Biochemist: The target is an MTH1187 family thiamine-binding protein from Nitrososphaerota: MITAEISLVHVGSRSGTSMSKEIAIAFDAISGIKDLRATLTPLGTQIQSNSMVDILNAINIAHEAVKSSGIKRIISIVHIDERLDKEQNLDQKVDSVINKLK

The starting binder is a nanobody: QVQLVETGGGLVQAGGSLRLSCAASGRTSGINVMAWFRQAPGTEREFVALIGRFGVAHYADSVKGRFVISRDNDKNMAYLQMNSLKSEDTAIYYCGANLGRGNVNGREPESYDYWGQGTQVTVSS

Where do they meet?

Structural biologist: Mainly along a target helix from K21 to S31, the loop from G32 to L36, and the strand from R37 to L40. The binder's CDR2 lies against the helix, while CDR3 follows the loop and strand. Numbering is sequential along each chain, with no antibody scheme. All structures and changes in binding here are computed, not measured.

Biochemist: With the starting nanobody as the template, what does G102T/V104W in CDR3 do?

Structural biologist: It is predicted to bind worse. Binder G102 grazes target A38 and T39, while V104 rests on target F27 and shares a backbone hydrogen bond with A38. The variant cannot be placed reliably, so its contacts are unknown. Added bulk may crowd the strand, but neither substitution can be blamed alone.

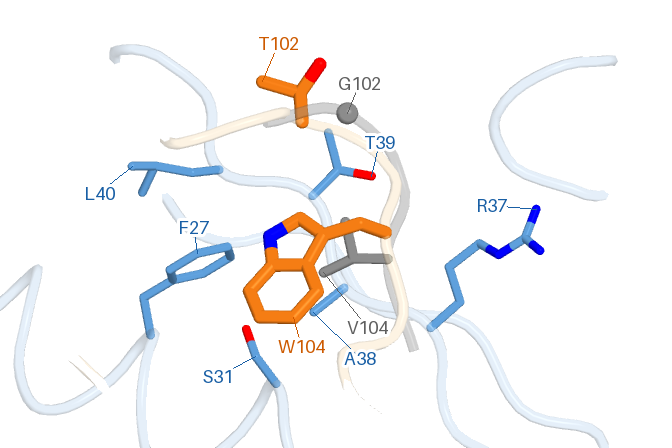
G102T/V104W near target F27 and R37 to L40, with old side chains gray, new ones orange and target residues blue. Each close-up shows one of several predicted models, with close polar atoms joined by dashes; the discussion ignores those that don't recur across predictions.

Biochemist: What about R107N/E108D, further along CDR3?

Structural biologist: Predicted binding is worse, so the template stays. Binder R107 hydrogen-bonds to the backbone of target G32 and lies against K34, and binder E108 forms a salt bridge with target R37. There is no dependable model of the new interface, though both replacements are shorter and might not reach those partners.

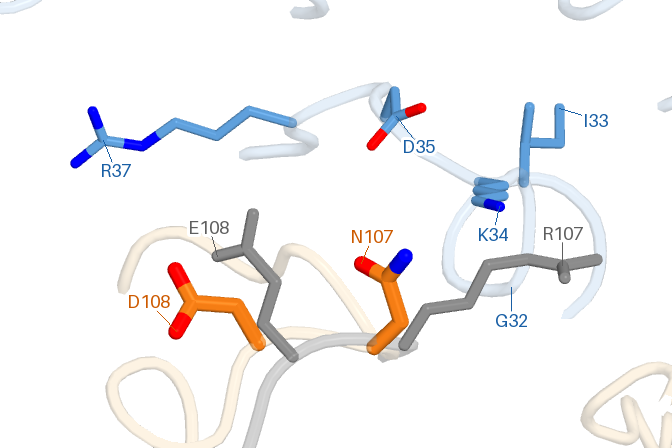
R107N/E108D beside target G32 to D35 and R37.

Biochemist: And G52Y/G55L in CDR2?

Structural biologist: This step is also predicted to bind worse. Both binder glycines only brush target D28, and where their replacements would sit is uncertain. Glycine fits tight spaces and permits backbone angles that other residues resist, so large side chains could distort this loop.

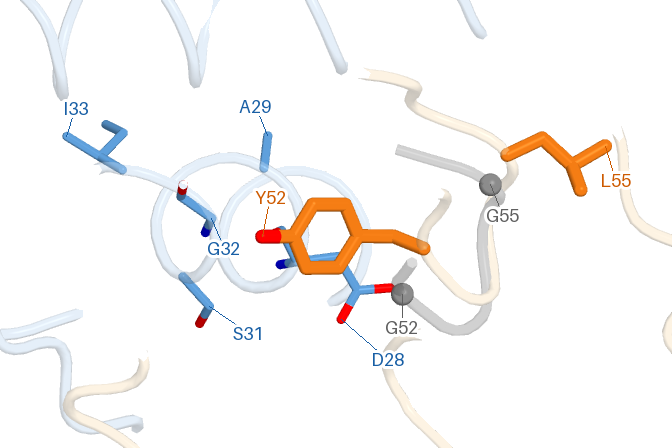
G52Y/G55L with target D28, A29 and S31 to I33.

Biochemist: How does F54M/V56I fare in the same loop?

Structural biologist: It is predicted to bind better and becomes the template. Binder M54 keeps the phenylalanine's contacts with target K21, A24, I25 and D28. I56 reaches target I25 and D28 as well as A29, which valine already touched. Binder G55 gains a backbone hydrogen bond to D28, although V104 loses its packing against target F27. A flexible methionine and a slightly larger branched neighbour plausibly fit the helix more closely.

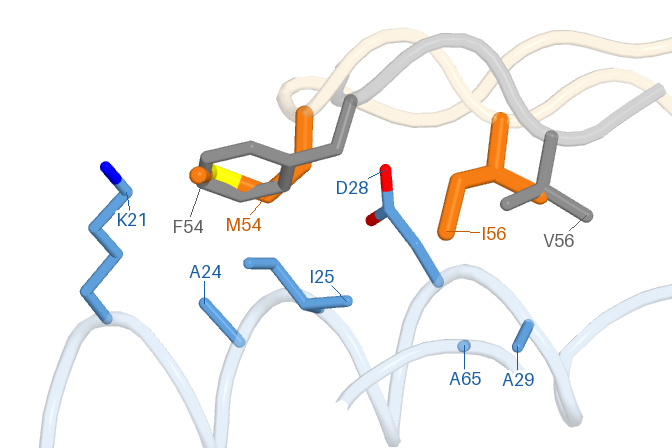
F54M/V56I against target K21, A24, I25, D28 and A29.

Biochemist: What happens with I56R/H58S?

Structural biologist: The prediction is far worse binding, and the pair is dropped. In the template, I56 covers target I25, D28 and A29, while H58 lies against target A29 and G32 and hydrogen-bonds to the helix backbone. No trustworthy arrangement emerges for the variant. A charge on that largely nonpolar patch, the loss of the ring, or both could be responsible.

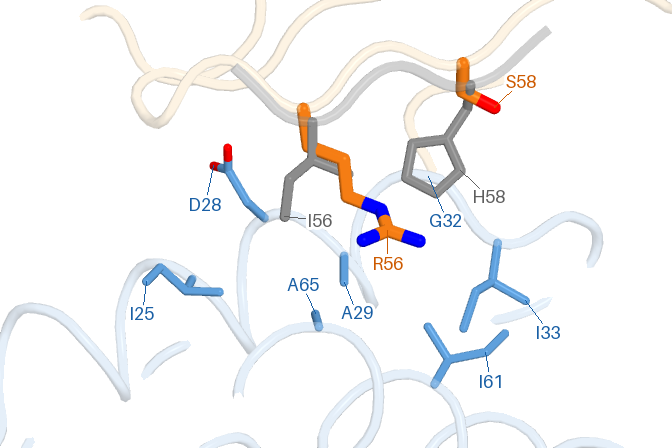
I56R/H58S near target I25, D28, A29 and G32.

Biochemist: And L50V/N105F, spanning CDR2 and CDR3?

Structural biologist: That too is predicted to bind far worse. Binder L50 touches target G32, and N105 hydrogen-bonds to the backbone of target L36 while leaning on L36 and R37. The new contacts are unresolved. Valine has less reach, and phenylalanine is bulky and cannot make asparagine's side-chain bond, so either might contribute.

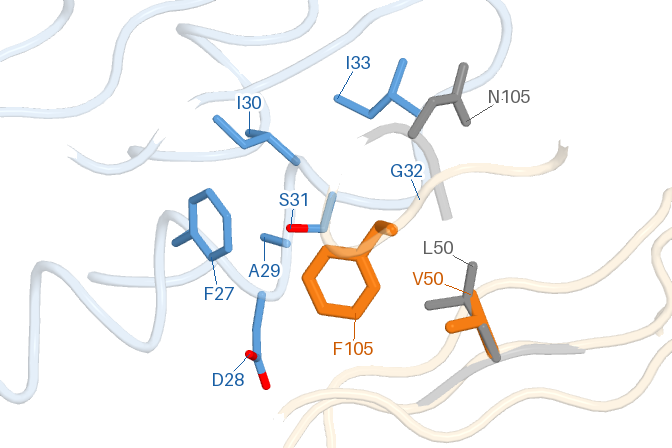
L50V/N105F laid onto the earlier design's pose, with target F27 to I33.

Biochemist: What does L50R/V104Q give?

Structural biologist: Worse predicted binding, leaving the template unchanged. Binder L50 meets target G32, and V104 pairs its backbone with target A38. The variant's position is uncertain, so I can only suggest that long polar side chains are awkward to accommodate where these hydrophobic ones sit.

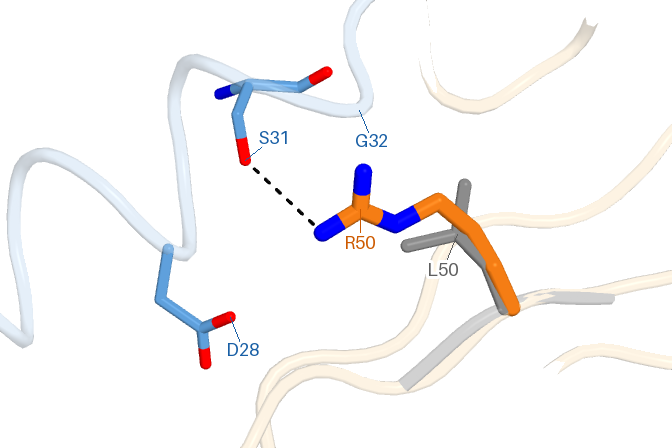
L50R with target D28, S31 and G32.

Biochemist: What about the single substitution N32W in the binder's CDR1?

Structural biologist: It is predicted to bind better and is carried forward. Asparagine only skims target F27 and D28. Tryptophan settles against target A24, F27 and L40 and hydrogen-bonds to D28, while binder G100 gains a backbone bond with L40. The likely benefit is covering a hydrophobic patch between helix and strand.

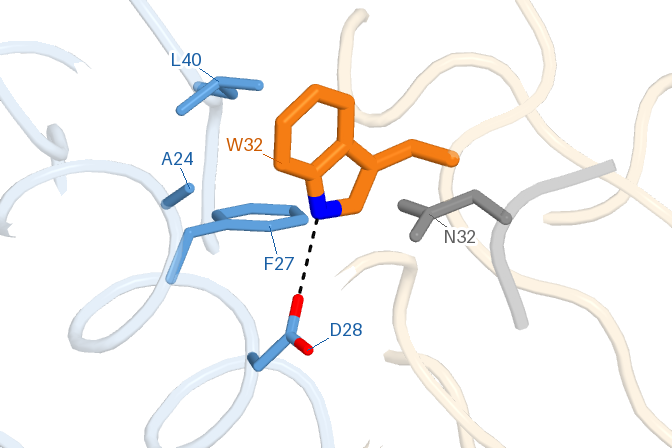
N32W among target A24, F27, D28 and L40.

Biochemist: And W32V at that same position?

Structural biologist: Predicted binding is about the same, so the template keeps tryptophan. Valine retains only the contact with target F27. The bond from binder G100 to target L40 goes, as does H58's packing on target A29, while binder N103 trades a backbone bond to target T39 for side-chain bonds to R37 and T39. Perhaps covering F27 is what matters most, or those new bonds compensate.

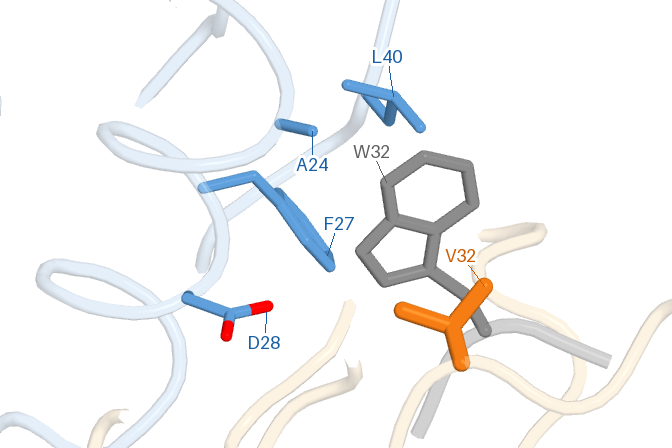
W32V with target A24, F27, D28 and L40.

Biochemist: How does the step L50F/S111N turn out?

Structural biologist: It is predicted to bind worse. Binder F50 sits more fully on target G32 than leucine now does, and N111 in CDR3 hydrogen-bonds to target R37, which serine scarcely reached. Binder N103 and N105 also gain bonds. However, binder W32 and G100 lose their contacts with target L40, and N103 its backbone bond to T39. Similar losses are tolerated with W32V, so the contacts do not clearly explain this result.

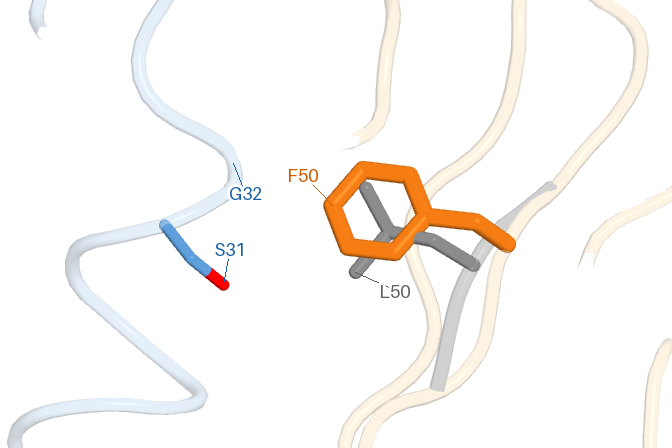
L50F beside target S31 and G32.

Biochemist: What about N105E/R107K?

Structural biologist: Binding is predicted to be far worse. Binder E105 gives up asparagine's bond to the backbone of target L36 and forms a salt bridge with R37, but comes close to the negatively charged D35. Binder K107 still touches target K34 but lacks arginine's bond to G32. Binder N103 loses its backbone bonds to the strand, and I56 leaves target I25. Charge repulsion and lost hydrogen bonds may together outweigh the salt bridge.

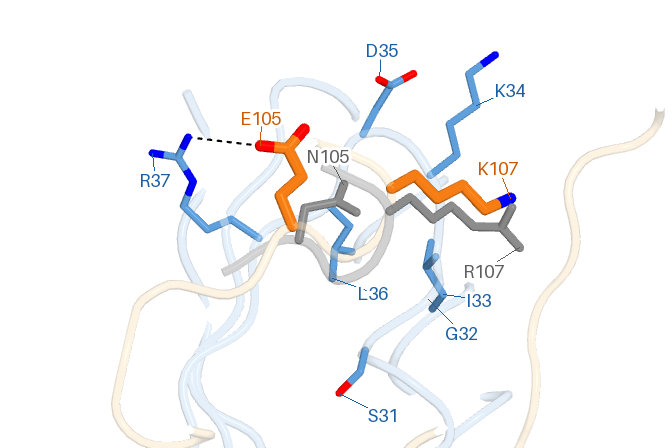
N105E/R107K along target S31 to R37.

Biochemist: And N105L alone?

Structural biologist: It makes little predicted difference and is not kept. Leucine exchanges the bond to target L36 for packing along D35, L36 and R37. Binder G100 and N103 lose backbone bonds to the strand, N103 gains a side-chain bond to target T39, and binder E108 ends up near the like-charged D35. Packing apparently can stand in for asparagine's hydrogen bond.

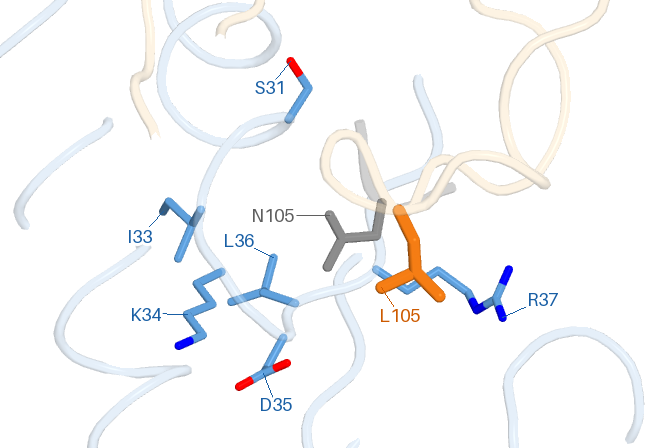
N105L next to target D35, L36 and R37.

Biochemist: What does E108Q do?

Structural biologist: The variant is predicted to bind about as well as the template, which retains E108. The salt bridge to target R37 disappears and glutamine finds no lasting partner. Backbone bonds from binder G100 and N103 to target L40 and T39 also go. The salt bridge therefore seems dispensable, as can happen when water competes well for both charges.

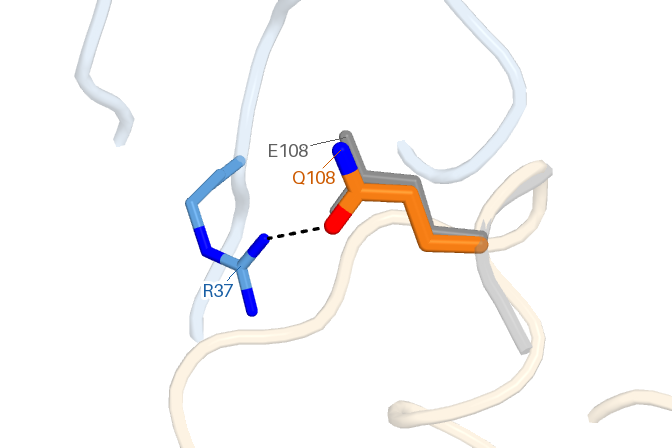
E108Q with target R37.

Biochemist: How about H58Y/N103T?

Structural biologist: Predicted binding is better, and both substitutions enter the template. Binder Y58 lies on target A29 and G32 as histidine did, but bonds to the backbone of A29 instead of D28. Binder T103 keeps its packing and backbone bond with target R37, adds packing on Q48, and bonds to T39 through its side chain instead of its backbone. The bond between binder G100 and target L40 is lost. Either new residue could be supplying a closer fit.

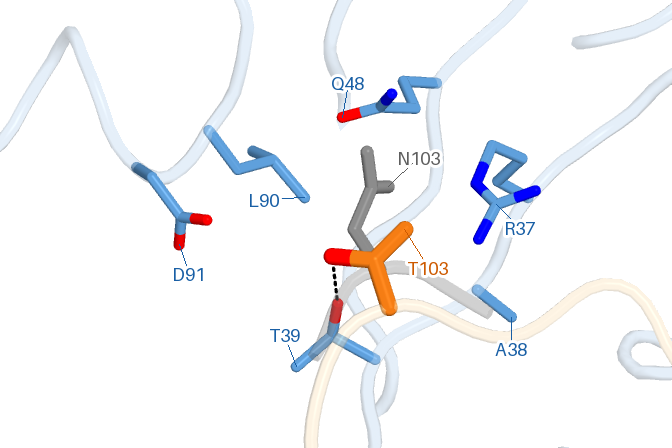
N103T near target R37, A38, T39 and Q48.

Biochemist: And G102L/E108L?

Structural biologist: This pair is predicted to bind worse and is set aside. Binder L102 hardly reaches target A38, offering no more than glycine, and L108 loses the salt bridge to target R37 without replacing it. Since E108Q tolerates that loss, I suspect the missing glycine or poorly buried leucines, though this step does not separate them.

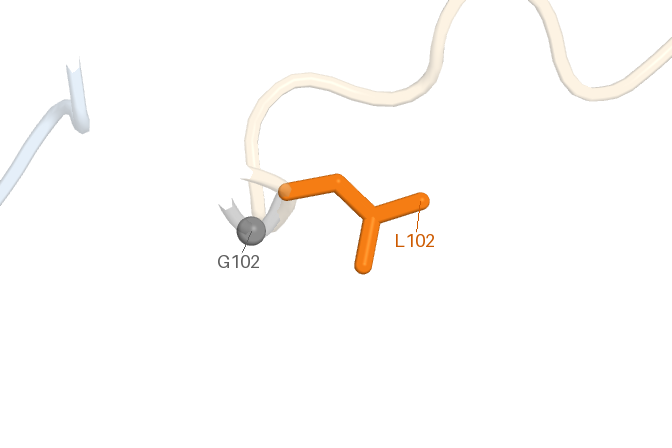
G102L, with no target residue close enough to be drawn.

Biochemist: What comes of V33T/T103S, in CDR1 and CDR3?

Structural biologist: It is predicted to bind better and becomes the template. Binder V33 just grazes target S31, and T33 has no steady contact. Binder S103 gives up threonine's packing and its bond to target T39, but holds R37 through both backbone and side chain. Binder V104 regains its packing against target F27. The smaller serine may let CDR3 settle, although an indirect effect of T33 is possible.

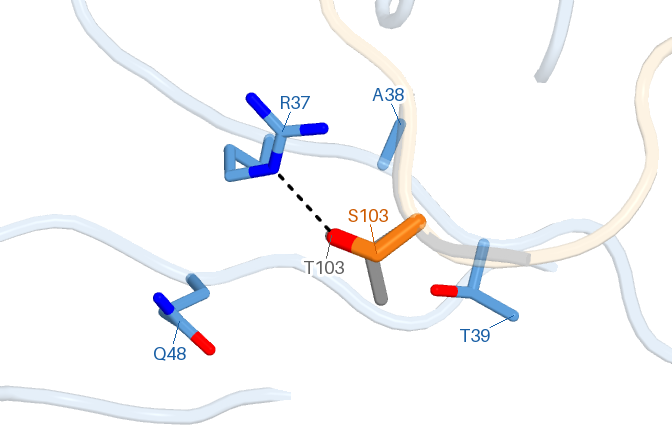
T103S beside target R37, A38, T39 and Q48.

Biochemist: Which design is best overall?

Structural biologist: That template, carrying N32W/V33T/F54M/V56I/H58Y/N103S. It is predicted to bind far better than the starting nanobody, and its interface is modelled with confidence. Its sequence is: QVQLVETGGGLVQAGGSLRLSCAASGRTSGIWTMAWFRQAPGTEREFVALIGRMGIAYYADSVKGRFVISRDNDKNMAYLQMNSLKSEDTAIYYCGANLGRGSVNGREPESYDYWGQGTQVTVSS

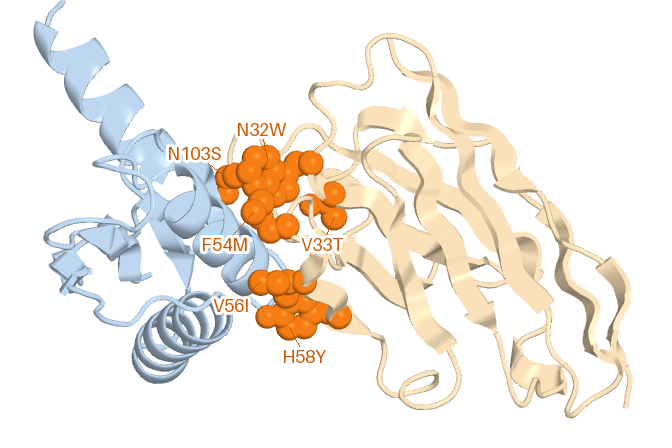
The whole final complex, with the target pale blue, the binder pale orange and side chains that differ from the start as orange spheres.

Biochemist: So what does this target want from a binder?

Structural biologist: The predictions favor hydrophobic cover for its helix. Binder position 32 should reach target F27, and tryptophan or valine serves. Binder M54, I56 and Y58 cover the stretch from target A24 to G32, while the CDR2 backbone hydrogen-bonds to D28. Along the target's loop and strand, they favor a small polar residue at binder 103, a compact hydrophobic V104 paired with target A38, an uncharged asparagine or leucine at 105, and G106 and R107 bonding to the backbone of target S31 and G32. The charge at binder 108 appears optional.

They disfavor enlarging binder glycines 52, 55 and 102, replacing L50, putting a bulky or polar residue at 104, and placing a positive charge at 56 or a negative one at 105, near target D35. Those warnings all come from paired substitutions, so each is tentative for any single position.